Side-chain changes in an antibody Fv directed at smoothelin-like protein 2

The target is the calponin-homology domain of human smoothelin-like protein 2: SSIKQILLEWCRSKTLGYQHVDLQNFSSSWSDGMAFCALVHSFFPDAFDYNSLSPTQRQKNFELAFTMAENLANCERLIEVEDMMVMGRKPDPMCVFTYVQSLYNHLR

The starting Fv, numbered sequentially along each chain, is: VH: QVQLQESGPGLVKPSQTLSLTCSFSGFSLSTSGQSLGWIRQPSGKGLEWLAHIYSSDIKAYNPSLKSRLTISKDTSKNQVSLKITSVTAADTAVYFCAHLDLEGELKEYWGQGTLVTVSS VL: DIQMTQSTSSLSASVGDRVTITCRASQSIGFSLNWYQQKPGKAVKLLIYYTNNLQSGVPSRFSGSGSGTDYTLTISSLQQEDFATYFCQQTLGFSLTFGQGTKLEIK

All structures and binding effects described here are computed predictions, not experimental findings.

The first trial combines heavy Ile58→Leu with light Gly30→Val. The isoleucine, in CDR-H2, rests against target Asp83, Met87 and Cys95, while the glycine, in CDR-L1, hydrogen-bonds through its backbone to target Asn105. Compared with the parent, the best design so far, this variant shows a large loss of predicted affinity and is discarded. It cannot be placed reliably on the target, so no contacts explain the loss, although valine may fit poorly where glycine brings the backbone close.

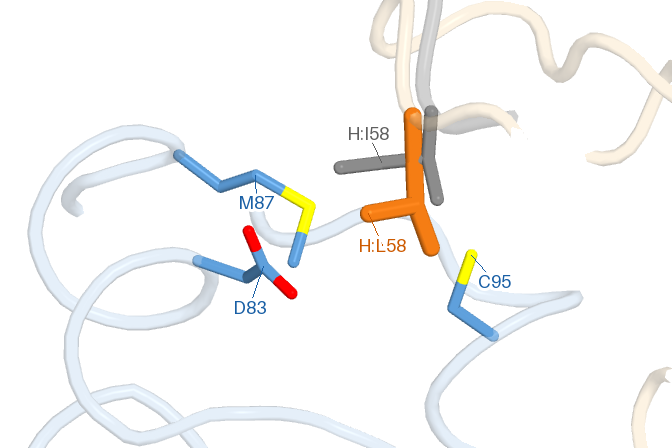
Heavy Ile58→Leu, with the old side chain in gray, the new one in orange, and target Asp83, Met87 and Cys95 in blue. Each close-up shows one of several predicted models, with close polar atoms joined by dashes; the discussion ignores those that don't recur across predictions.

The second trial makes heavy Ser56→Tyr in CDR-H2, where serine hydrogen-bonds to target Asp92 through both backbone and side chain. The variant is predicted to bind slightly better and becomes the parent. Tyrosine lies against target Met87, Pro91 and Asp92 and bonds to the backbone of Met87 and Lys90, while heavy Ser55 takes over the bonds to Asp92. The benefit probably comes from reaching more surface without leaving the aspartate unpartnered.

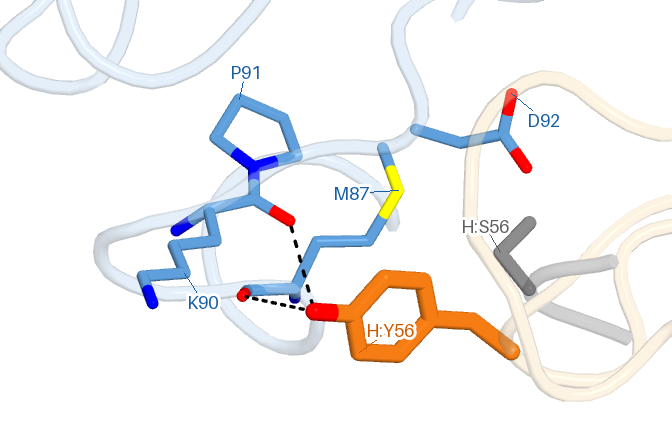
Heavy Ser56→Tyr beside target Met87, Lys90, Pro91 and Asp92.

The third trial pairs heavy Ser32→Ile, at a CDR-H1 contact with target Pro93, and light Gly30→Gln, at the backbone bond to target Asn105. Predicted affinity decreases, and the parent stands. Isoleucine still meets Pro93 and glutamine bonds to target Asn105 and Arg108, but the backbone bond disappears, as do contacts elsewhere with target Phe97 and Tyr104. Both replacements of light Gly30 accompany losses, suggesting a preference for glycine, though neither is made alone.

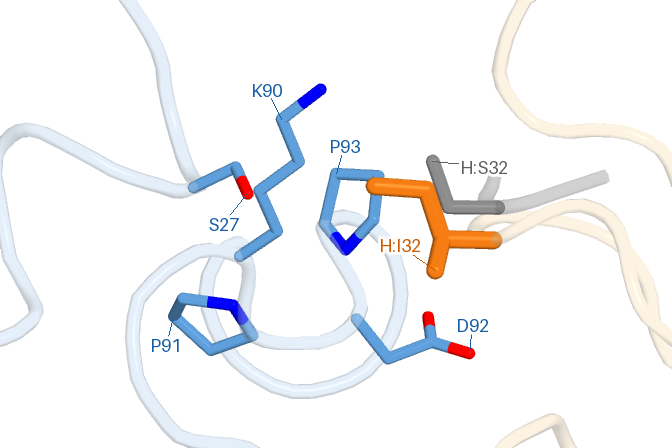
Heavy Ser32→Ile near target Pro91, Asp92 and Pro93.

The fourth trial introduces heavy Tyr56→His and light Gly93→His. The tyrosine spans target Met87, Lys90, Pro91 and Asp92, and the CDR-L3 glycine grazes target Leu78 and Thr98. The modelled affinity falls far short of the parent's. Heavy His56 keeps most of the tyrosine's contacts but loses the bond to Met87, and light His93 presses against Leu78. Light Ser28 also loses its backbone bond to target Asn105, so the added bulk may displace the light chain.

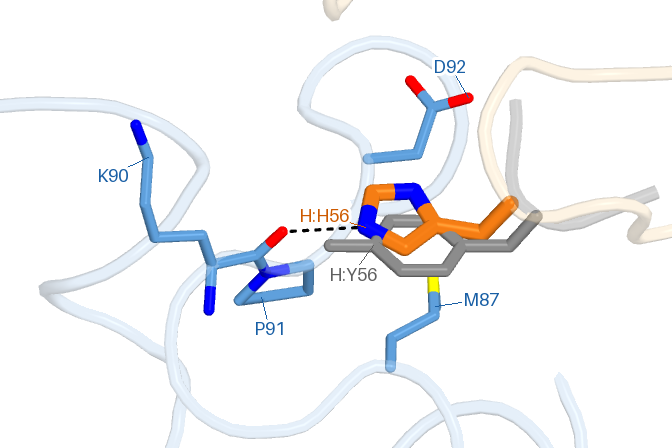
Heavy Tyr56→His beside target Met87, Lys90, Pro91 and Asp92.

The fifth trial makes heavy Ser35→Glu, at the fringe of target Met94, and light Phe31→Tyr, whose CDR-L1 ring contacts target Ile3, Gln101 and Tyr104. In silico the pair looks about neutral, and it is not kept. Glutamate remains marginal and tyrosine makes no lasting contact. New packing elsewhere, including heavy Leu106 against target Met94, may compensate.

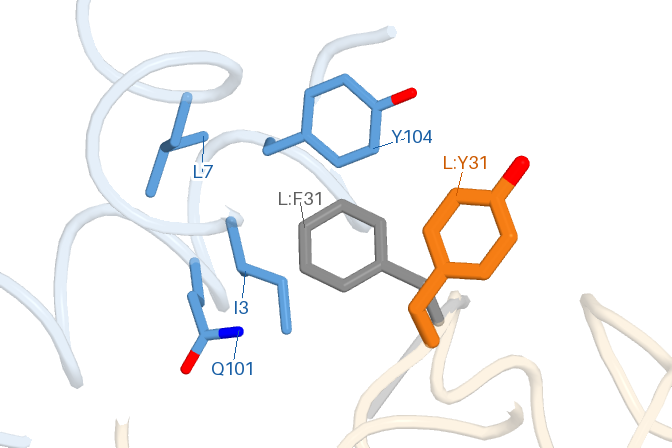
Light Phe31→Tyr with target Ile3, Leu7, Gln101 and Tyr104.

The sixth trial combines heavy Gly33→Asp and heavy Ser55→Trp. The CDR-H1 glycine skims target Asp92, Pro93 and Met94, and the serine hydrogen-bonds to Asp92. The variant is predicted to bind far worse and is dropped. The new aspartate meets Pro93, while tryptophan replaces the serine's bonds with packing. A carboxylate so near target Asp92 could be repelled, but this trial cannot separate that cost from the lost bonds.

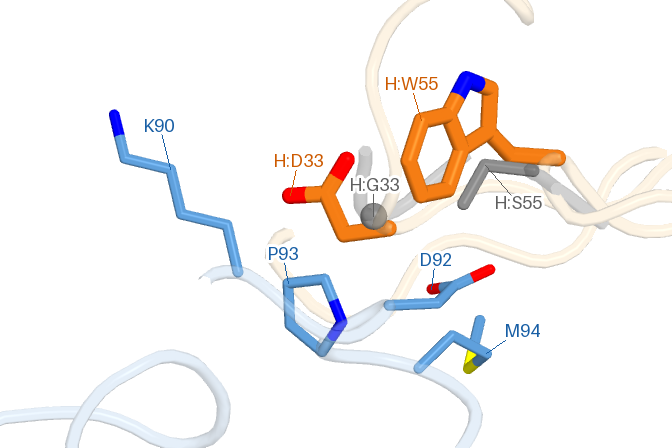
Heavy Gly33→Asp and Ser55→Trp around target Asp92, Pro93 and Met94.

The seventh trial makes heavy Tyr54→Phe, where the CDR-H2 ring covers target Met94 and Cys95, and light Tyr49→Met, at a framework position that brushes target Ile3. Computed affinity is roughly maintained, and the parent is retained. Phenylalanine keeps the Met94 contact but not that with Cys95, and methionine has no stable partner. Neither tyrosine hydroxyl appears essential.

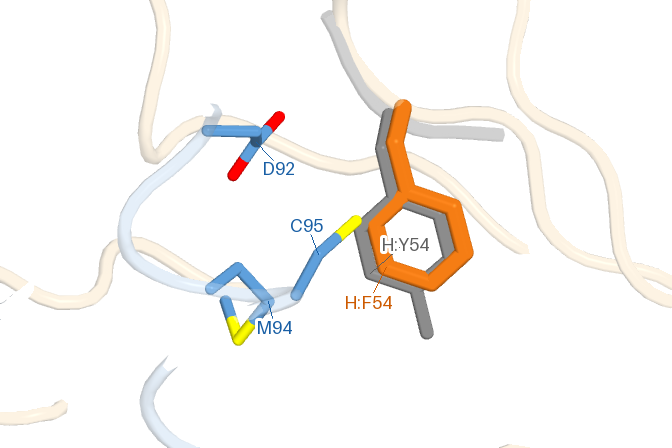
Heavy Tyr54→Phe with target Asp92, Met94 and Cys95.

The eighth trial changes two neighbours, heavy Ser32→Ile and heavy Gly33→Arg. The serine lies against target Pro93, and the glycine lightly touches target Asp92 to Met94. The expected affinity trails the parent's by a wide margin. Both new side chains meet Pro93, but heavy Tyr56 leaves target Asp92 and heavy Glu103 loses its salt bridge to target Lys4. Since either charge at heavy position 33 accompanies a large loss, limited room is a likelier explanation than charge alone.

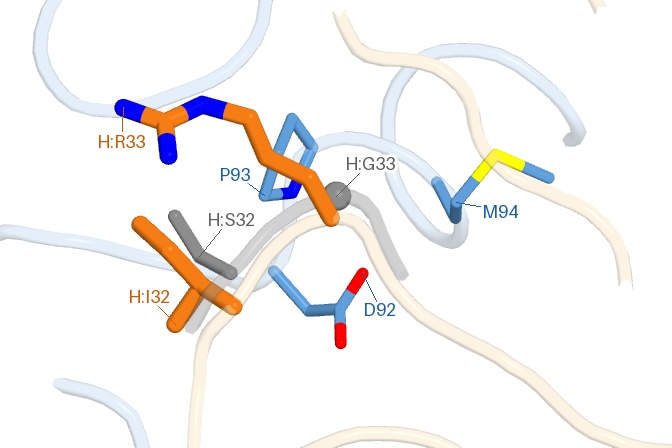
Heavy Gly33→Arg and Ser32→Ile beside target Asp92, Pro93 and Met94.

The ninth trial makes light Ile29→Tyr and light Phe31→Ile in CDR-L1. The original isoleucine scarcely reaches target Asn105, whereas the phenylalanine contacts target Ile3, Gln101 and Tyr104. By computation the exchange looks even, and it is not adopted. Light Tyr29 lies along target Tyr104, Asn105 and Arg108 and makes a backbone bond to Tyr104. These gains may be offset as light Ile31 gives up Gln101 and light Ser28 loses its backbone bond to Asn105.

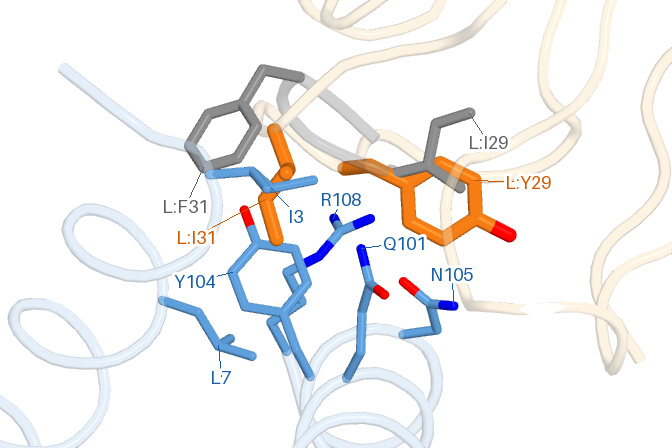
Light Phe31→Ile and Ile29→Tyr near target Ile3, Gln101, Tyr104, Asn105 and Arg108, with the old binder superposed on the new pose.

The tenth trial pairs light Ser28→Arg with light Phe31→Met. The serine hydrogen-bonds to target Asn105, and the ring again starts against target Ile3, Gln101 and Tyr104. Relative to the parent, the variant shows a loss of predicted affinity. Arginine keeps only the backbone bond and sits close to target Arg108, while methionine finds no regular contact. Because losing the light Phe31 contacts is tolerated in the fifth trial, repulsion between the arginines is the more plausible cause.

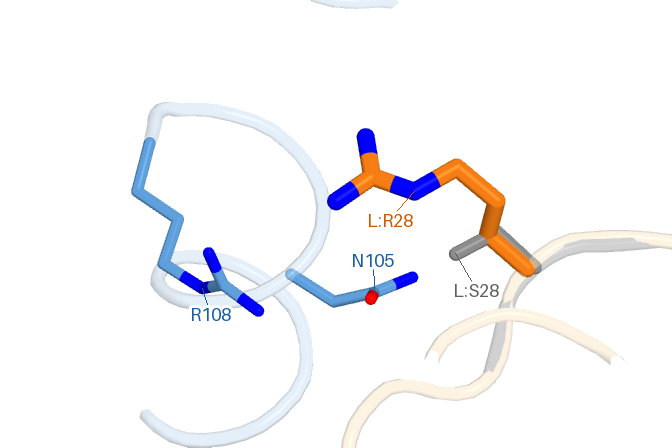
Light Ser28→Arg with target Asn105 and Arg108.

The eleventh trial makes heavy Ser55→Ala, removing a hydroxyl bonded to target Asp92, and light Gly93→Asn, at the edge of target Leu78 and Thr98. Predicted to bind worse, the variant is set aside. Alanine retains only the backbone bond, while asparagine meets Leu78 and bonds to target Glu76. The missing hydroxyl may be responsible, or light position 93 may accommodate asparagine poorly, as suspected for histidine.

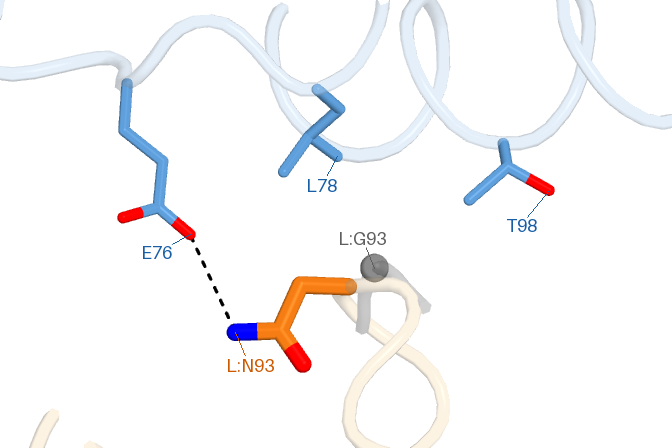
Light Gly93→Asn with target Glu76, Leu78 and Thr98.

The twelfth trial combines the reversion heavy Tyr56→Ser with heavy Leu102→Phe in CDR-H3. The tyrosine contacts target Met87 and Lys90 to Asp92, and the leucine sits among target Lys4, Pro93, Met94 and Phe97. Predicted affinity increases, and both changes pass into the parent. Serine recovers its bonds to Asp92 from heavy Ser55, and phenylalanine keeps the leucine's partners while reaching target Phe26. As serine was slightly inferior to tyrosine earlier, fuller occupation of this largely hydrophobic site probably supplies the gain.

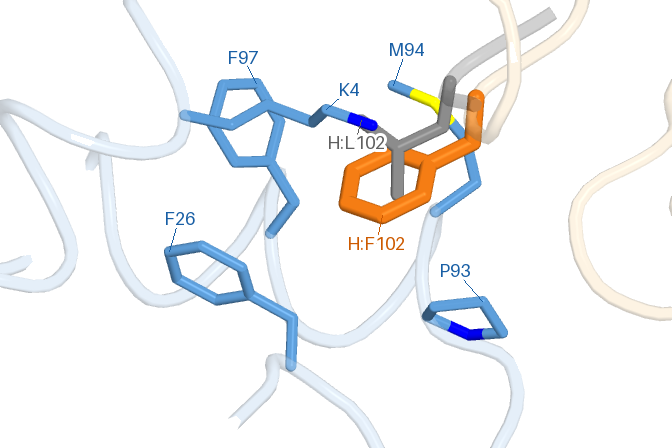
Heavy Leu102→Phe among target Lys4, Phe26, Pro93, Met94 and Phe97.

The thirteenth trial makes heavy Ile58→Phe and heavy Leu100→Thr. In this parent the isoleucine touches target Asp83 and Cys95, and the CDR-H3 leucine touches target Met94. The modelled affinity exceeds the parent's, and both changes are carried forward. Phenylalanine adds target Met87, threonine stays against Met94, and light Phe94 gains target Ile79. A broad ring may suit the surface between Met87 and Cys95, although its contribution is not isolated.

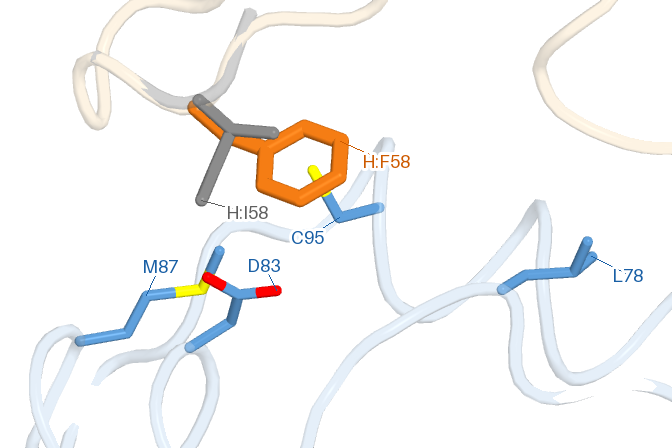
Heavy Ile58→Phe with target Leu78, Asp83, Met87 and Cys95.

The fourteenth trial makes heavy Glu105→Phe, at a CDR-H3 position in glancing contact with target Ser2 and Lys4. In silico this looks like a slight step down, so glutamate stays. The ring settles against both residues, while light Tyr50 loses its packing with target Gln101. This polar edge may favor an acid near the lysine over additional hydrophobic surface.

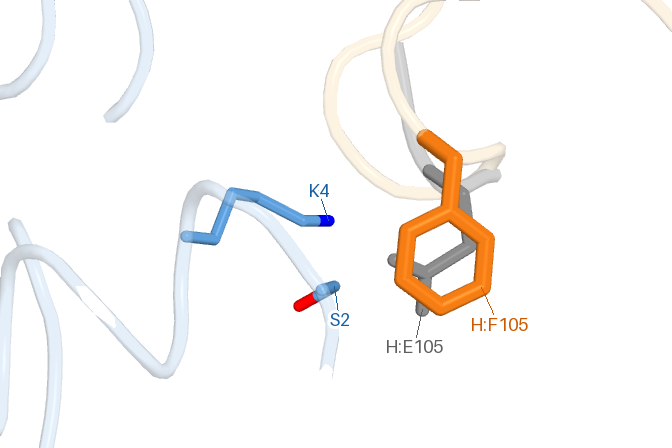
Heavy Glu105→Phe beside target Ser2 and Lys4.

The fifteenth trial pairs heavy Leu36→Asp, at a CDR-H1 position without a persistent target contact, and heavy Glu103→Lys, which in this parent only skirts target Lys4 and Pro93. The variant shows essentially no change in predicted affinity and is not kept. Aspartate stays out of the interface, and lysine bonds to Lys4 through its backbone, which requires no particular charge. Heavy Phe102 loses target Phe26 and Pro93, perhaps balanced by a restored bond from heavy Ser55 to target Asp92.

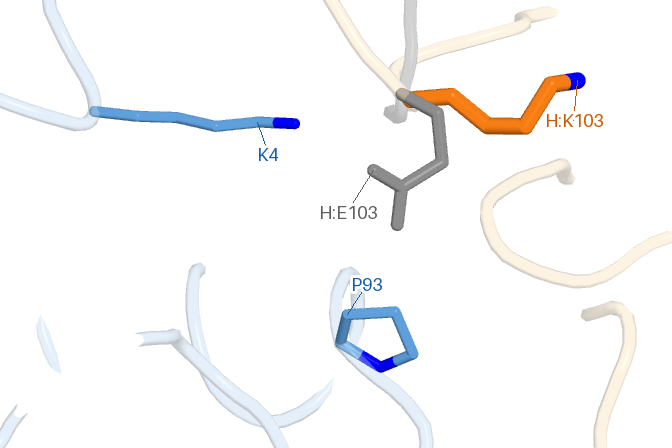
Heavy Glu103→Lys with target Lys4 and Pro93.

The sixteenth trial makes heavy Ser55→Trp and light Ser32→Ala. The heavy serine now hardly engages target Asp92, while the light serine, in CDR-L1, hydrogen-bonds to target Gln101. The variant is expected to bind slightly better and becomes the parent. Tryptophan covers target Asp92 and Pro93, and Gln101 finds a new partner in the backbone of light Thr91. Unlike in the sixth trial, heavy Gly33 is intact and heavy Ser56 holds Asp92, which may let the ring add surface at little cost.

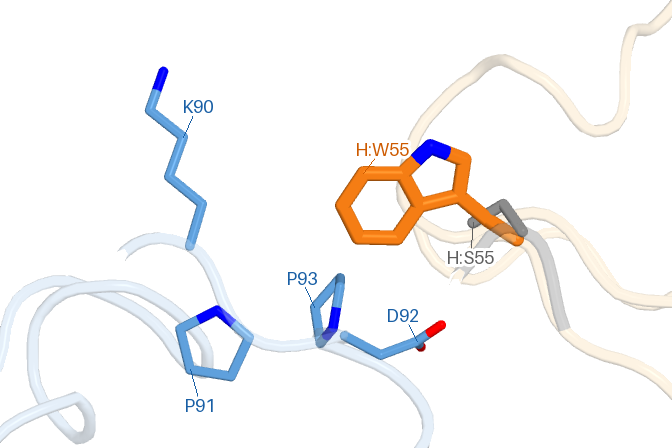
Heavy Ser55→Trp beside target Lys90, Pro91, Asp92 and Pro93.

The seventeenth trial combines heavy Gly33→Asp, at a faint contact with target Pro93, and heavy Trp55→Ala, removing the ring over target Asp92 and Pro93. Computed affinity decreases, and the parent stands. Both new residues make only marginal contact, and packing elsewhere on target Met87 and Met94 is partly lost. Removal of the ring may contribute, and the result again fits a preference for glycine at heavy position 33.

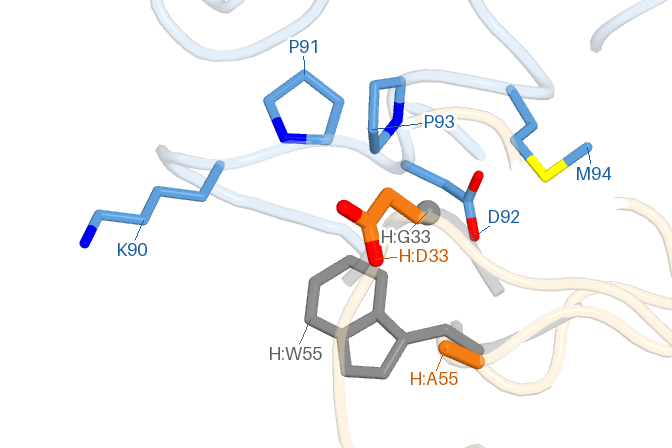
Heavy Trp55→Ala and Gly33→Asp near target Asp92, Pro93 and Met94.

The best design is that of the sixteenth trial, carrying heavy Ser55→Trp, Ile58→Phe, Leu100→Thr and Leu102→Phe with light Ser32→Ala. Its interface is modelled with confidence, and it is predicted to bind far better than the starting Fv.

Its sequence is: VH: QVQLQESGPGLVKPSQTLSLTCSFSGFSLSTSGQSLGWIRQPSGKGLEWLAHIYWSDFKAYNPSLKSRLTISKDTSKNQVSLKITSVTAADTAVYFCAHTDFEGELKEYWGQGTLVTVSS VL: DIQMTQSTSSLSASVGDRVTITCRASQSIGFALNWYQQKPGKAVKLLIYYTNNLQSGVPSRFSGSGSGTDYTLTISSLQQEDFATYFCQQTLGFSLTFGQGTKLEIK

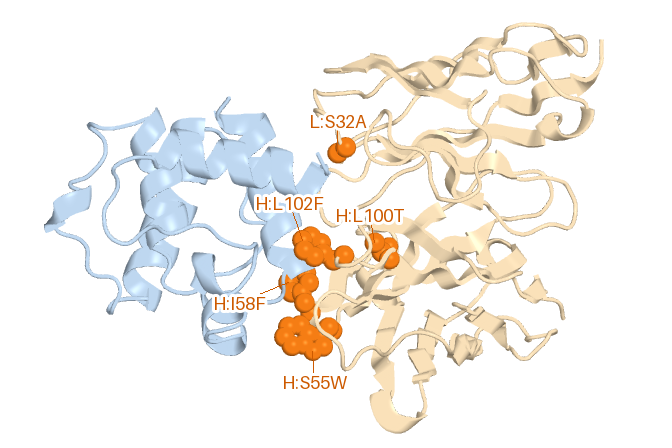
The final complex, with the target in pale blue, the binder in pale orange and the side chains that differ from the start as orange spheres.

The predictions favor aromatic side chains over the target's hydrophobic surface. Heavy Phe102 lies among target Phe26, Pro93, Met94 and Phe97, heavy Phe58 spans target Asp83, Met87 and Cys95, and heavy Trp55 covers target Asp92 and Pro93, although each arrives with a second change. Heavy Tyr54 and Leu106 and light Tyr50, Leu92 and Phe94 supply further packing. Around this core, the favored designs provide hydrogen-bond partners: heavy Ser56 for target Asp92, light Ser28 and Gly30 for target Asn105, and the light Thr91 backbone for target Gln101.

The predictions also favor keeping glycine at heavy 33, light 30 and light 93, since every paired change that replaces one fares worse. They argue against a positive charge at light 28, next to target Arg108, and mildly against phenylalanine at heavy 105. Added bulk appears most useful where it extends existing hydrophobic packing and leaves the nearby hydrogen bonds satisfied.